Q: The target is the ribonuclease P protein component, with this sequence: MRGEQKVMQKKQILRLRKRAEFLAVRNGEKRRGPLFLLEVRQRPEEESQLAKIGEKPRVGFTVTKKNGNAVIRNRIRRRLKEAVRCHAGRDMASSTDYVIVAREQALTAPFTQLAEEISRRISGKDKRRGERKRQTERPESGPVNGK

The starting design is a 79-residue minibinder: DKKFKKAVIKELKDFKKEMKKKLKKEPGISNDVKLDILIIISFYKKKDKLTDKTLKNLLTVMKEIKKEFKREEKKLKSQ

Folding the sequences together gives this model.
């Protein structure tokens, strides 16, 4: 059941912690942003039952070694966690798992920008900018003008 | 690449069969391990769409799950 329109309190956002869970979300939908990649997976009911987490959304964070040393990576994780806790988490859908995969820019972007971008990608509002068939209508392999 | 994909998909099929059989024999295995098994088995339904990176990660996770399963089995038998 989808009761997310009537969220009257701050919802509880759980954390992903298992490698299998991260792998499953990585194999789901991808929503690209300038500061991060957002991975999204609607969680099957059986998994929620085994984990005993109800319809609560979950979030995980992936910050790889290419983003910097341990101090830098921990700072990025903290900024992402705070952005979710204070702002973007309220837009997360029931029974859905999210992973935020940091890009280098997540360290230095203004916090407000980081939080707004995460919320925008969670809600999917930027999808309307791309109109319906632009990318699928680019036949780069089509009749290449006789070249 | 095709041979690699075919081998990993076979490993996944064998993993599914082995884990279901072991869970039936040892219902005391934790929900954490049961959940991991369920998640990994679900990849078989979309085996044709798996990337090489996902296939490599599946091998790693299947090995980790088998190791954890064995560790829990030993705990249950040593009490």
């Amino acid at each position: 059941m989808r009761g997310e329109q009537k969220v009257m309190q701050k919802k509880q956002i759980l954390r992903l912690r298992k490698r299998a869970e991260f792998l499953a979300v990585r194999n789901g939908e991808k929503r690209r942003g300038p500061l991060f990649l957002l991975e999204v997976r609607q969680r099957p009911e059986e998994e929620s039952q085994l984990a005993k987490i109800g319809e609560k959304p979950r979030v995980g964070f992936t910050v790889t070694k290419k983003n910097g040393n341990a101090v830098i990576r921990n700072r990025i994780r903290r900024r992402l966690k705070e952005a979710v806790r204070c702002h973007a988490g309220r837009d997360m859908a029931s029974s859905t798992d999210y992973v935020i995969v940091a890009r280098e820019q997540a360290l230095t972007a203004p916090f407000t920008q980081l939080a707004e971008e995460i919320s925008r990608r969670i809600s999917g509002k930027d999808k309307r900018r791309g109109e319906r068939k632009r990318q699928t209508e680019r036949p780069e392999s089509g009749p290449v003008n006789g070249k | 690449d095709k041979k690699f994909k075919k081998a990993v998909i076979k490993e996944l099929k064998d993993f599914k069969k082995e884990m279901k059989k072991k869970l039936k024999k040892e219902p005391g295995i934790s929900n954490d391990v049961k959940l991991d098994i369920l998640i990994i088995i679900s990849f078989y339904k979309k085996k044709d769409k798996l990337t090489d990176k996902t296939l490599k990660n599946l091998l790693t996770v299947m090995k980790e799950i088998k190791k954890e399963f064995k560790r829990e089995e030993k705990k249950l038998k040593s009490q």

A: All structures and binding outcomes here are computed, and none has been measured.

Q: In the binder's second helix, L35 rests against target E47, L50 and A51. What does L35K do?

A: Predicted binding is about unchanged, so the starting design remains the best design so far. The lysine still touches target L50 and trades the other contacts for a salt bridge to E21, while binder I40 leaves target A20. The gain and losses may cancel.

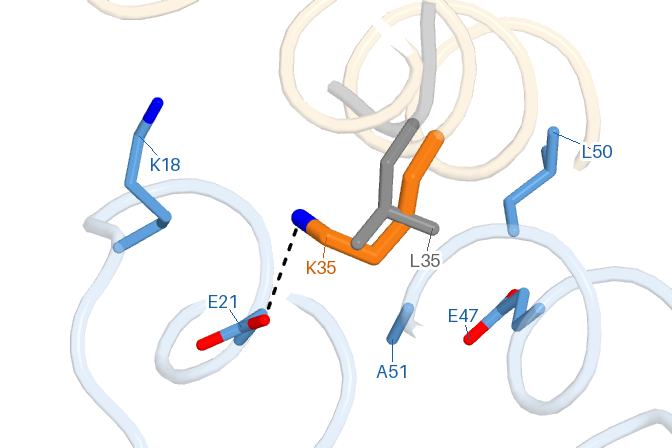
L35K, with the old side chain gray, the new one orange, and target K18, E21, E47, L50 and A51 blue. In every panel, a dashed line is a polar contact in that particular model; the discussion ignores those that don't recur across predictions.

Q: One turn along, binder I39 nestles against target A20, E21 and E47. How does I39F fare?

A: It is predicted to destabilize the complex severely, and no reliable bound arrangement emerges. The rigid ring is probably too bulky for the space isoleucine fills.

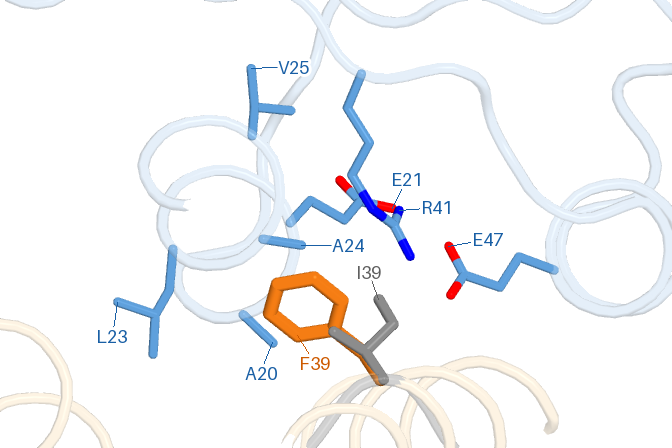
I39F laid onto the earlier design's pose, near target A20, E21, A24 and E47.

Q: Binder K34 only grazes target L50. What if K34E reverses its charge?

A: By the model, this variant is far less likely to bind and cannot be placed with confidence. So faint a contact explains little, though the acidic patch at target E46 and E47 might repel a glutamate.

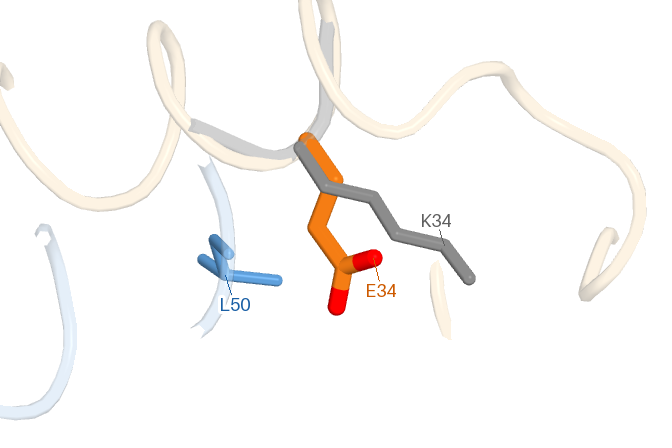
K34E superimposed on the earlier design's pose, beside target L50.

Q: The ring of binder F43 lies across target L23, A24 and N27. What happens with F43T?

A: The replacement is expected to hurt. Threonine still meets target A24 and N27 and hydrogen-bonds to R41, but no longer reaches L23. Binder V61 picks up that leucine, while binder T54 loses its hydrogen bond to target N27. The new contacts apparently cannot make up for the ring's broad nonpolar surface.

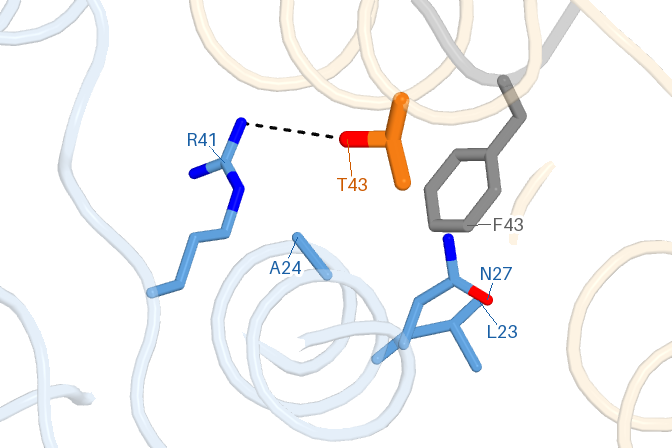
F43T with target L23, A24, N27 and R41.

Q: And F43R, in place of that same ring?

A: Strong destabilization is predicted, with no dependable pose to inspect. A long, charged side chain probably suits the nonpolar surface of target L23 and A24 poorly, especially with target R41 nearby.

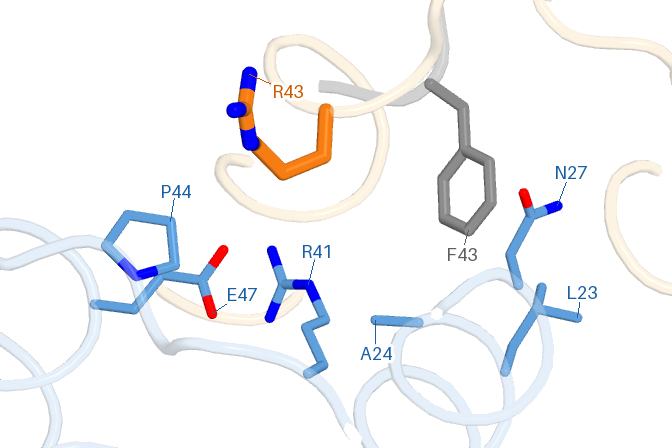
F43R laid onto the earlier design's pose, near target L23, A24, N27 and R41.

Q: The binder's own L50 sits in a loop and just brushes target N27. What about L50T?

A: The model makes this variant less likely to bind. Threonine brushes the same asparagine, so the contacts do not explain the result.

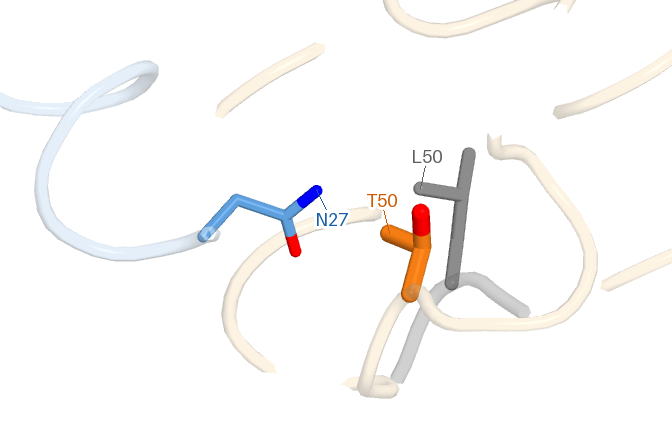
Binder replacement L50T beside target N27.

Q: In the binder's third helix, L58 presses against target L23. How does L58M compare?

A: It is predicted to destabilize the complex. Methionine only skims target L23, suggesting that the flexible chain, though also nonpolar, fits less snugly than branched leucine.

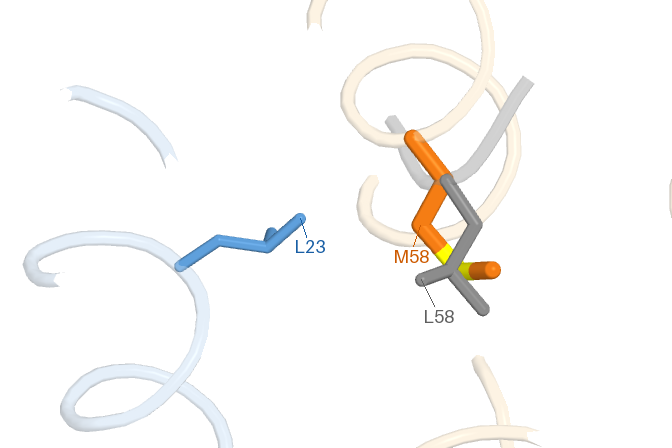
L58M with target L23.

Q: Back at binder F43, over target L23, A24 and N27, what does F43H do?

A: It is expected to hurt badly. Histidine hydrogen-bonds to target N27 but gives up phenylalanine's packing, and binder I40 parts from target A20. A smaller, polar ring seems a poor cover for this patch.

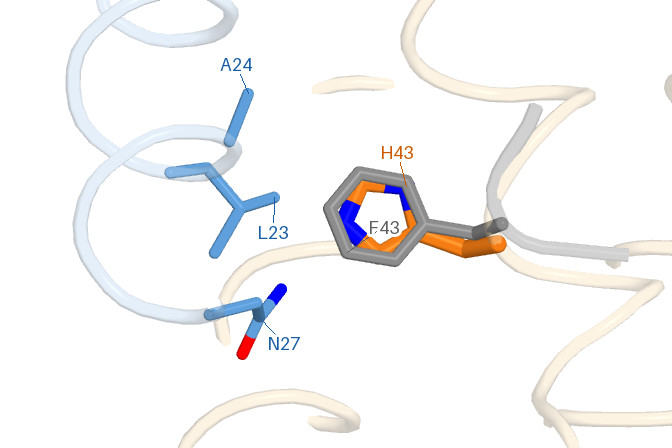
F43H with target L23, A24 and N27.

Q: Binder L38, in the second helix, leans on target E46. What comes of L38K?

A: Binding becomes much less likely, by the model. Yet lysine keeps the contact with target E46 and adds a salt bridge to it, so the contacts leave the drop unexplained. Perhaps the ion pair does not repay the cost of restraining lysine and stripping away its water.

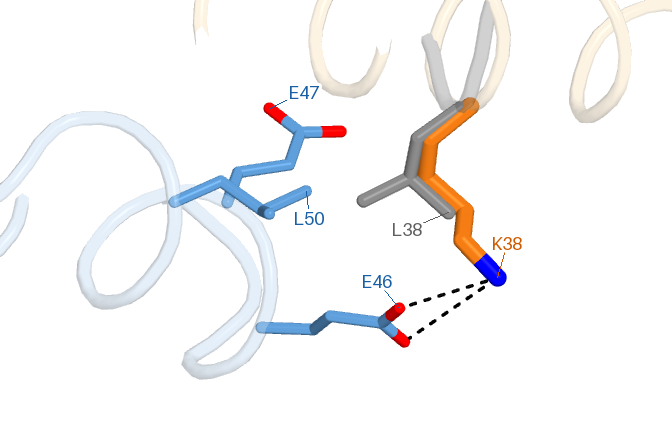
L38K with target E46, E47 and L50.

Q: What if L58E replaces the binder leucine that meets target L23?

A: The complex is predicted to be much less stable. Glutamate makes only glancing contact with target L23 and N27, and binder D36 and I40 both come away from target A20. A charge is probably costly where nonpolar side chains used to meet.

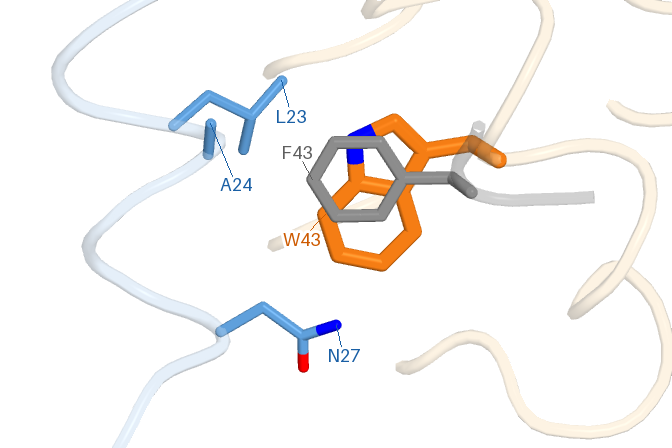
F43W with target L23, A24 and N27.

Q: Before that variant in order comes F43W, at the binder ring covering target L23, A24 and N27. How does it fare?

A: F43W is expected to hurt greatly and yields no trustworthy pose, possibly because tryptophan is too large for the site. Neither it nor the subsequent L58E is carried forward.

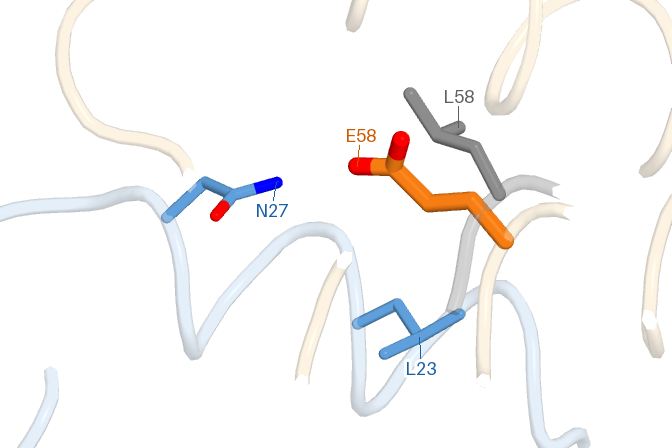
L58E with target L23 and N27.

Q: How does L58H do at the binder's contact with target L23?

A: This variant is far less likely to bind, by the model. Histidine still touches target L23, as binder T54 now does, but binder I40 loses target A20 and binder F43 loses target N27. The polar ring may unsettle the surrounding fit.

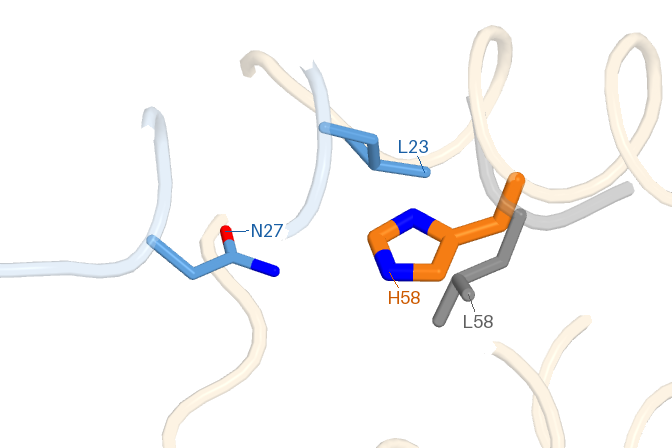
L58H with target L23 and N27.

Q: And L58F, opposite the same target leucine?

A: It is expected to hurt. Phenylalanine reaches target L23 and N27, binder T51 gains hydrogen bonding to N27, and binder T54 meets L23, but binder F43 is separated from L23. The new ring may crowd out the existing one. At position 58, nonpolar replacements cost less than polar ones, though none matches leucine.

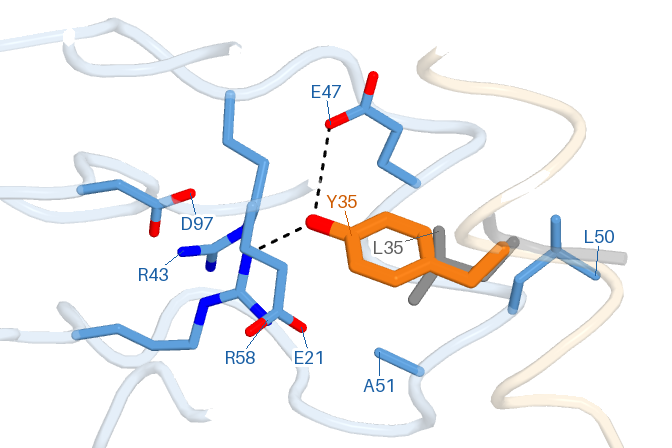
L35Y with target E21, E47, L50 and A51.

Q: Just ahead of L58F in order is L35Y, at the binder leucine lying against target E47, L50 and A51. What is its outcome?

A: Severe destabilization is predicted, and the binder's placement is uncertain. Since flexible lysine is tolerated here, tyrosine's rigid bulk is a likelier problem than its polarity. Neither L35Y nor L58F is kept.

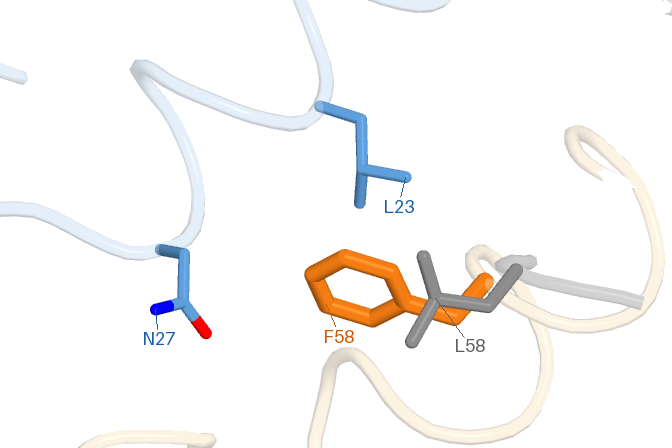
L58F with target L23 and N27.

Q: Binder T54, in the third helix, hydrogen-bonds to target N27. What does T54R do?

A: It is expected to hurt a great deal, leaving the starting sequence as the best design so far. Arginine lies against target N27 and hydrogen-bonds to it and to the backbone of R26, but also brings its positive charge close to target K30. Repulsion plausibly outweighs the added contacts.

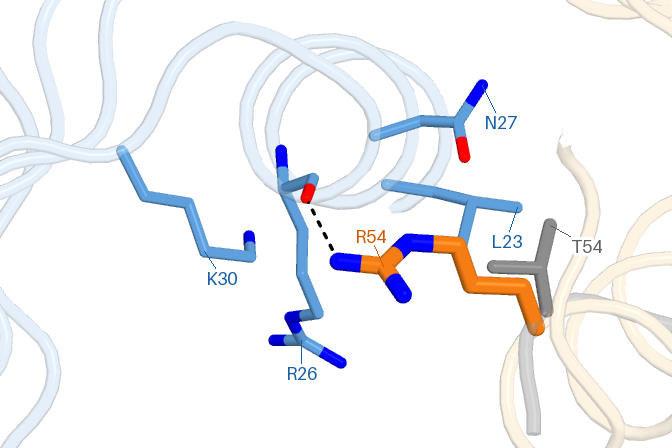
T54R with target L23, R26, N27 and K30.

Q: Farther along that helix, binder T60 hardly reaches target R19. What about T60E?

A: It is predicted to stabilize the complex, and this variant becomes the best design so far. Glutamate settles against target R19 and forms a salt bridge with it, while binder N57 gains a hydrogen bond to the same arginine. The longer, negative side chain probably helps hold R19, which already pairs with binder E64.

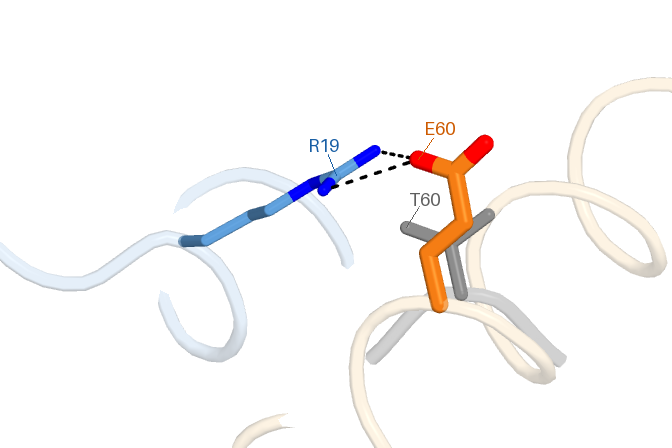
T60E with target R19.

Q: With T60E in place, what does I39M do to the binder's contact with target A20, E21 and E47?

A: By the model, binding is much less likely. Methionine touches the same residues, but binder D32 and L38 lose their packing against target K18 and E47, respectively, and binder T54 loses its hydrogen bond to target N27. Together with I39F, this suggests that isoleucine's compact shape lets its neighbors seat properly.

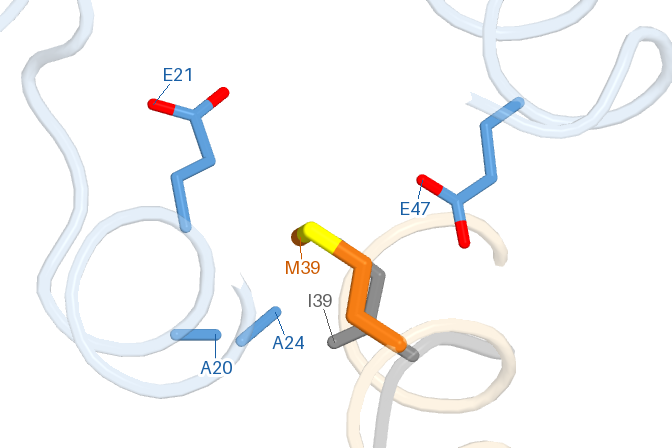
I39M with target A20, E21, A24 and E47.

Q: Binder V61, in the third helix, sits against target R19 and A20. What if V61A is made in the T60E design?

A: A large loss of complex stability is predicted. Alanine has no lasting contact with the target. Binder N57 loses its hydrogen bond to target R19, and binder E60 and D32 no longer lie snugly against target R19 and K18, respectively. Valine's bulk seems to support the polar network around it.

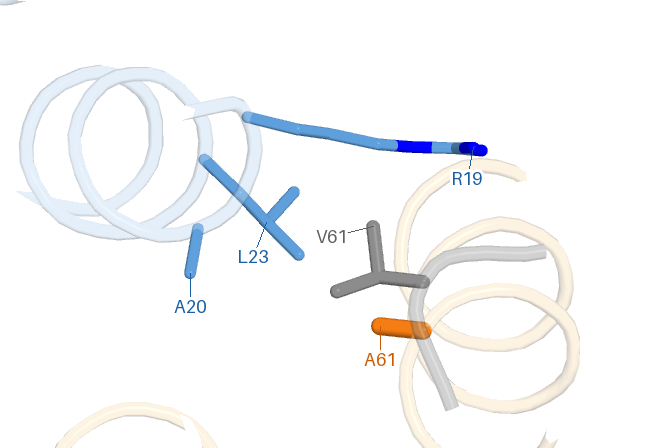
V61A with target R19, A20 and L23.

Q: Again from the T60E design, what does T54I do, replacing the threonine that hydrogen-bonds to target N27?

A: The replacement is expected to help, and it is carried forward. Isoleucine gives up the hydrogen bond and rests against target R26 and N27, although binder D32 loses its packing against target K18. It probably covers the nonpolar parts of those residues without the charge that arginine brings near target K30.

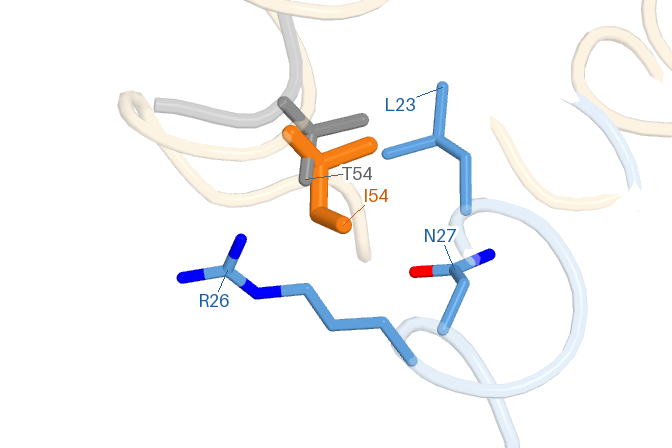
T54I with target L23, R26 and N27.

Q: Which design is best overall?

A: It is T54I/T60E, which has a confidently modelled interface and is predicted to be far more likely to bind than the start. Its sequence is: DKKFKKAVIKELKDFKKEMKKKLKKEPGISNDVKLDILIIISFYKKKDKLTDKILKNLLEVMKEIKKEFKREEKKLKSQ

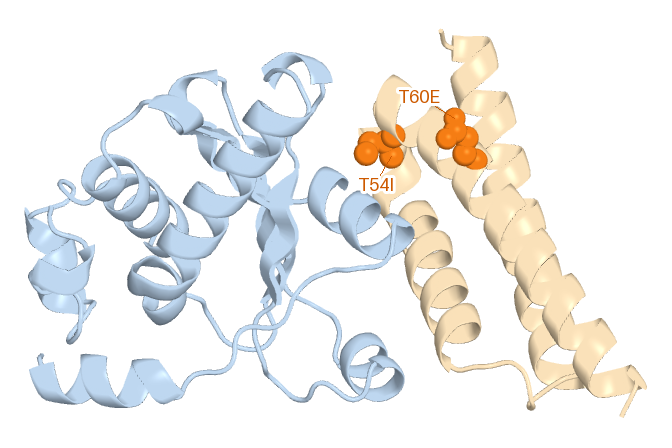
The final complex, with the target pale blue, the binder pale orange, and the T54I/T60E side chains as orange spheres.

Q: What does this target want from a binder?

A: The predictions favor a closely fitted nonpolar core on the binder's second and third helices: isoleucine at 39 against target A20, E21 and E47, phenylalanine at 43 over target L23, A24 and N27, leucine at 58 against target L23, and valine at 61 beside target R19. Around it, they favor acidic side chains facing the target's basic ones, with binder D32 and D36 at K18 and binder E60 and E64 at R19, though only position 60 among these is probed by a replacement. Binder position 54 does best with uncharged, branched isoleucine, while 35 accepts leucine or lysine.

They disfavor larger rings at binder positions 35, 39, 43 and 58, polar or charged replacements at 43 and 58, alanine at 61, and positive charge near target K30. They also favor keeping binder K34, L38 and L50, for reasons the contacts leave unclear. An added salt bridge or hydrogen bond does not by itself improve predicted binding, particularly when nonpolar packing is lost to make it.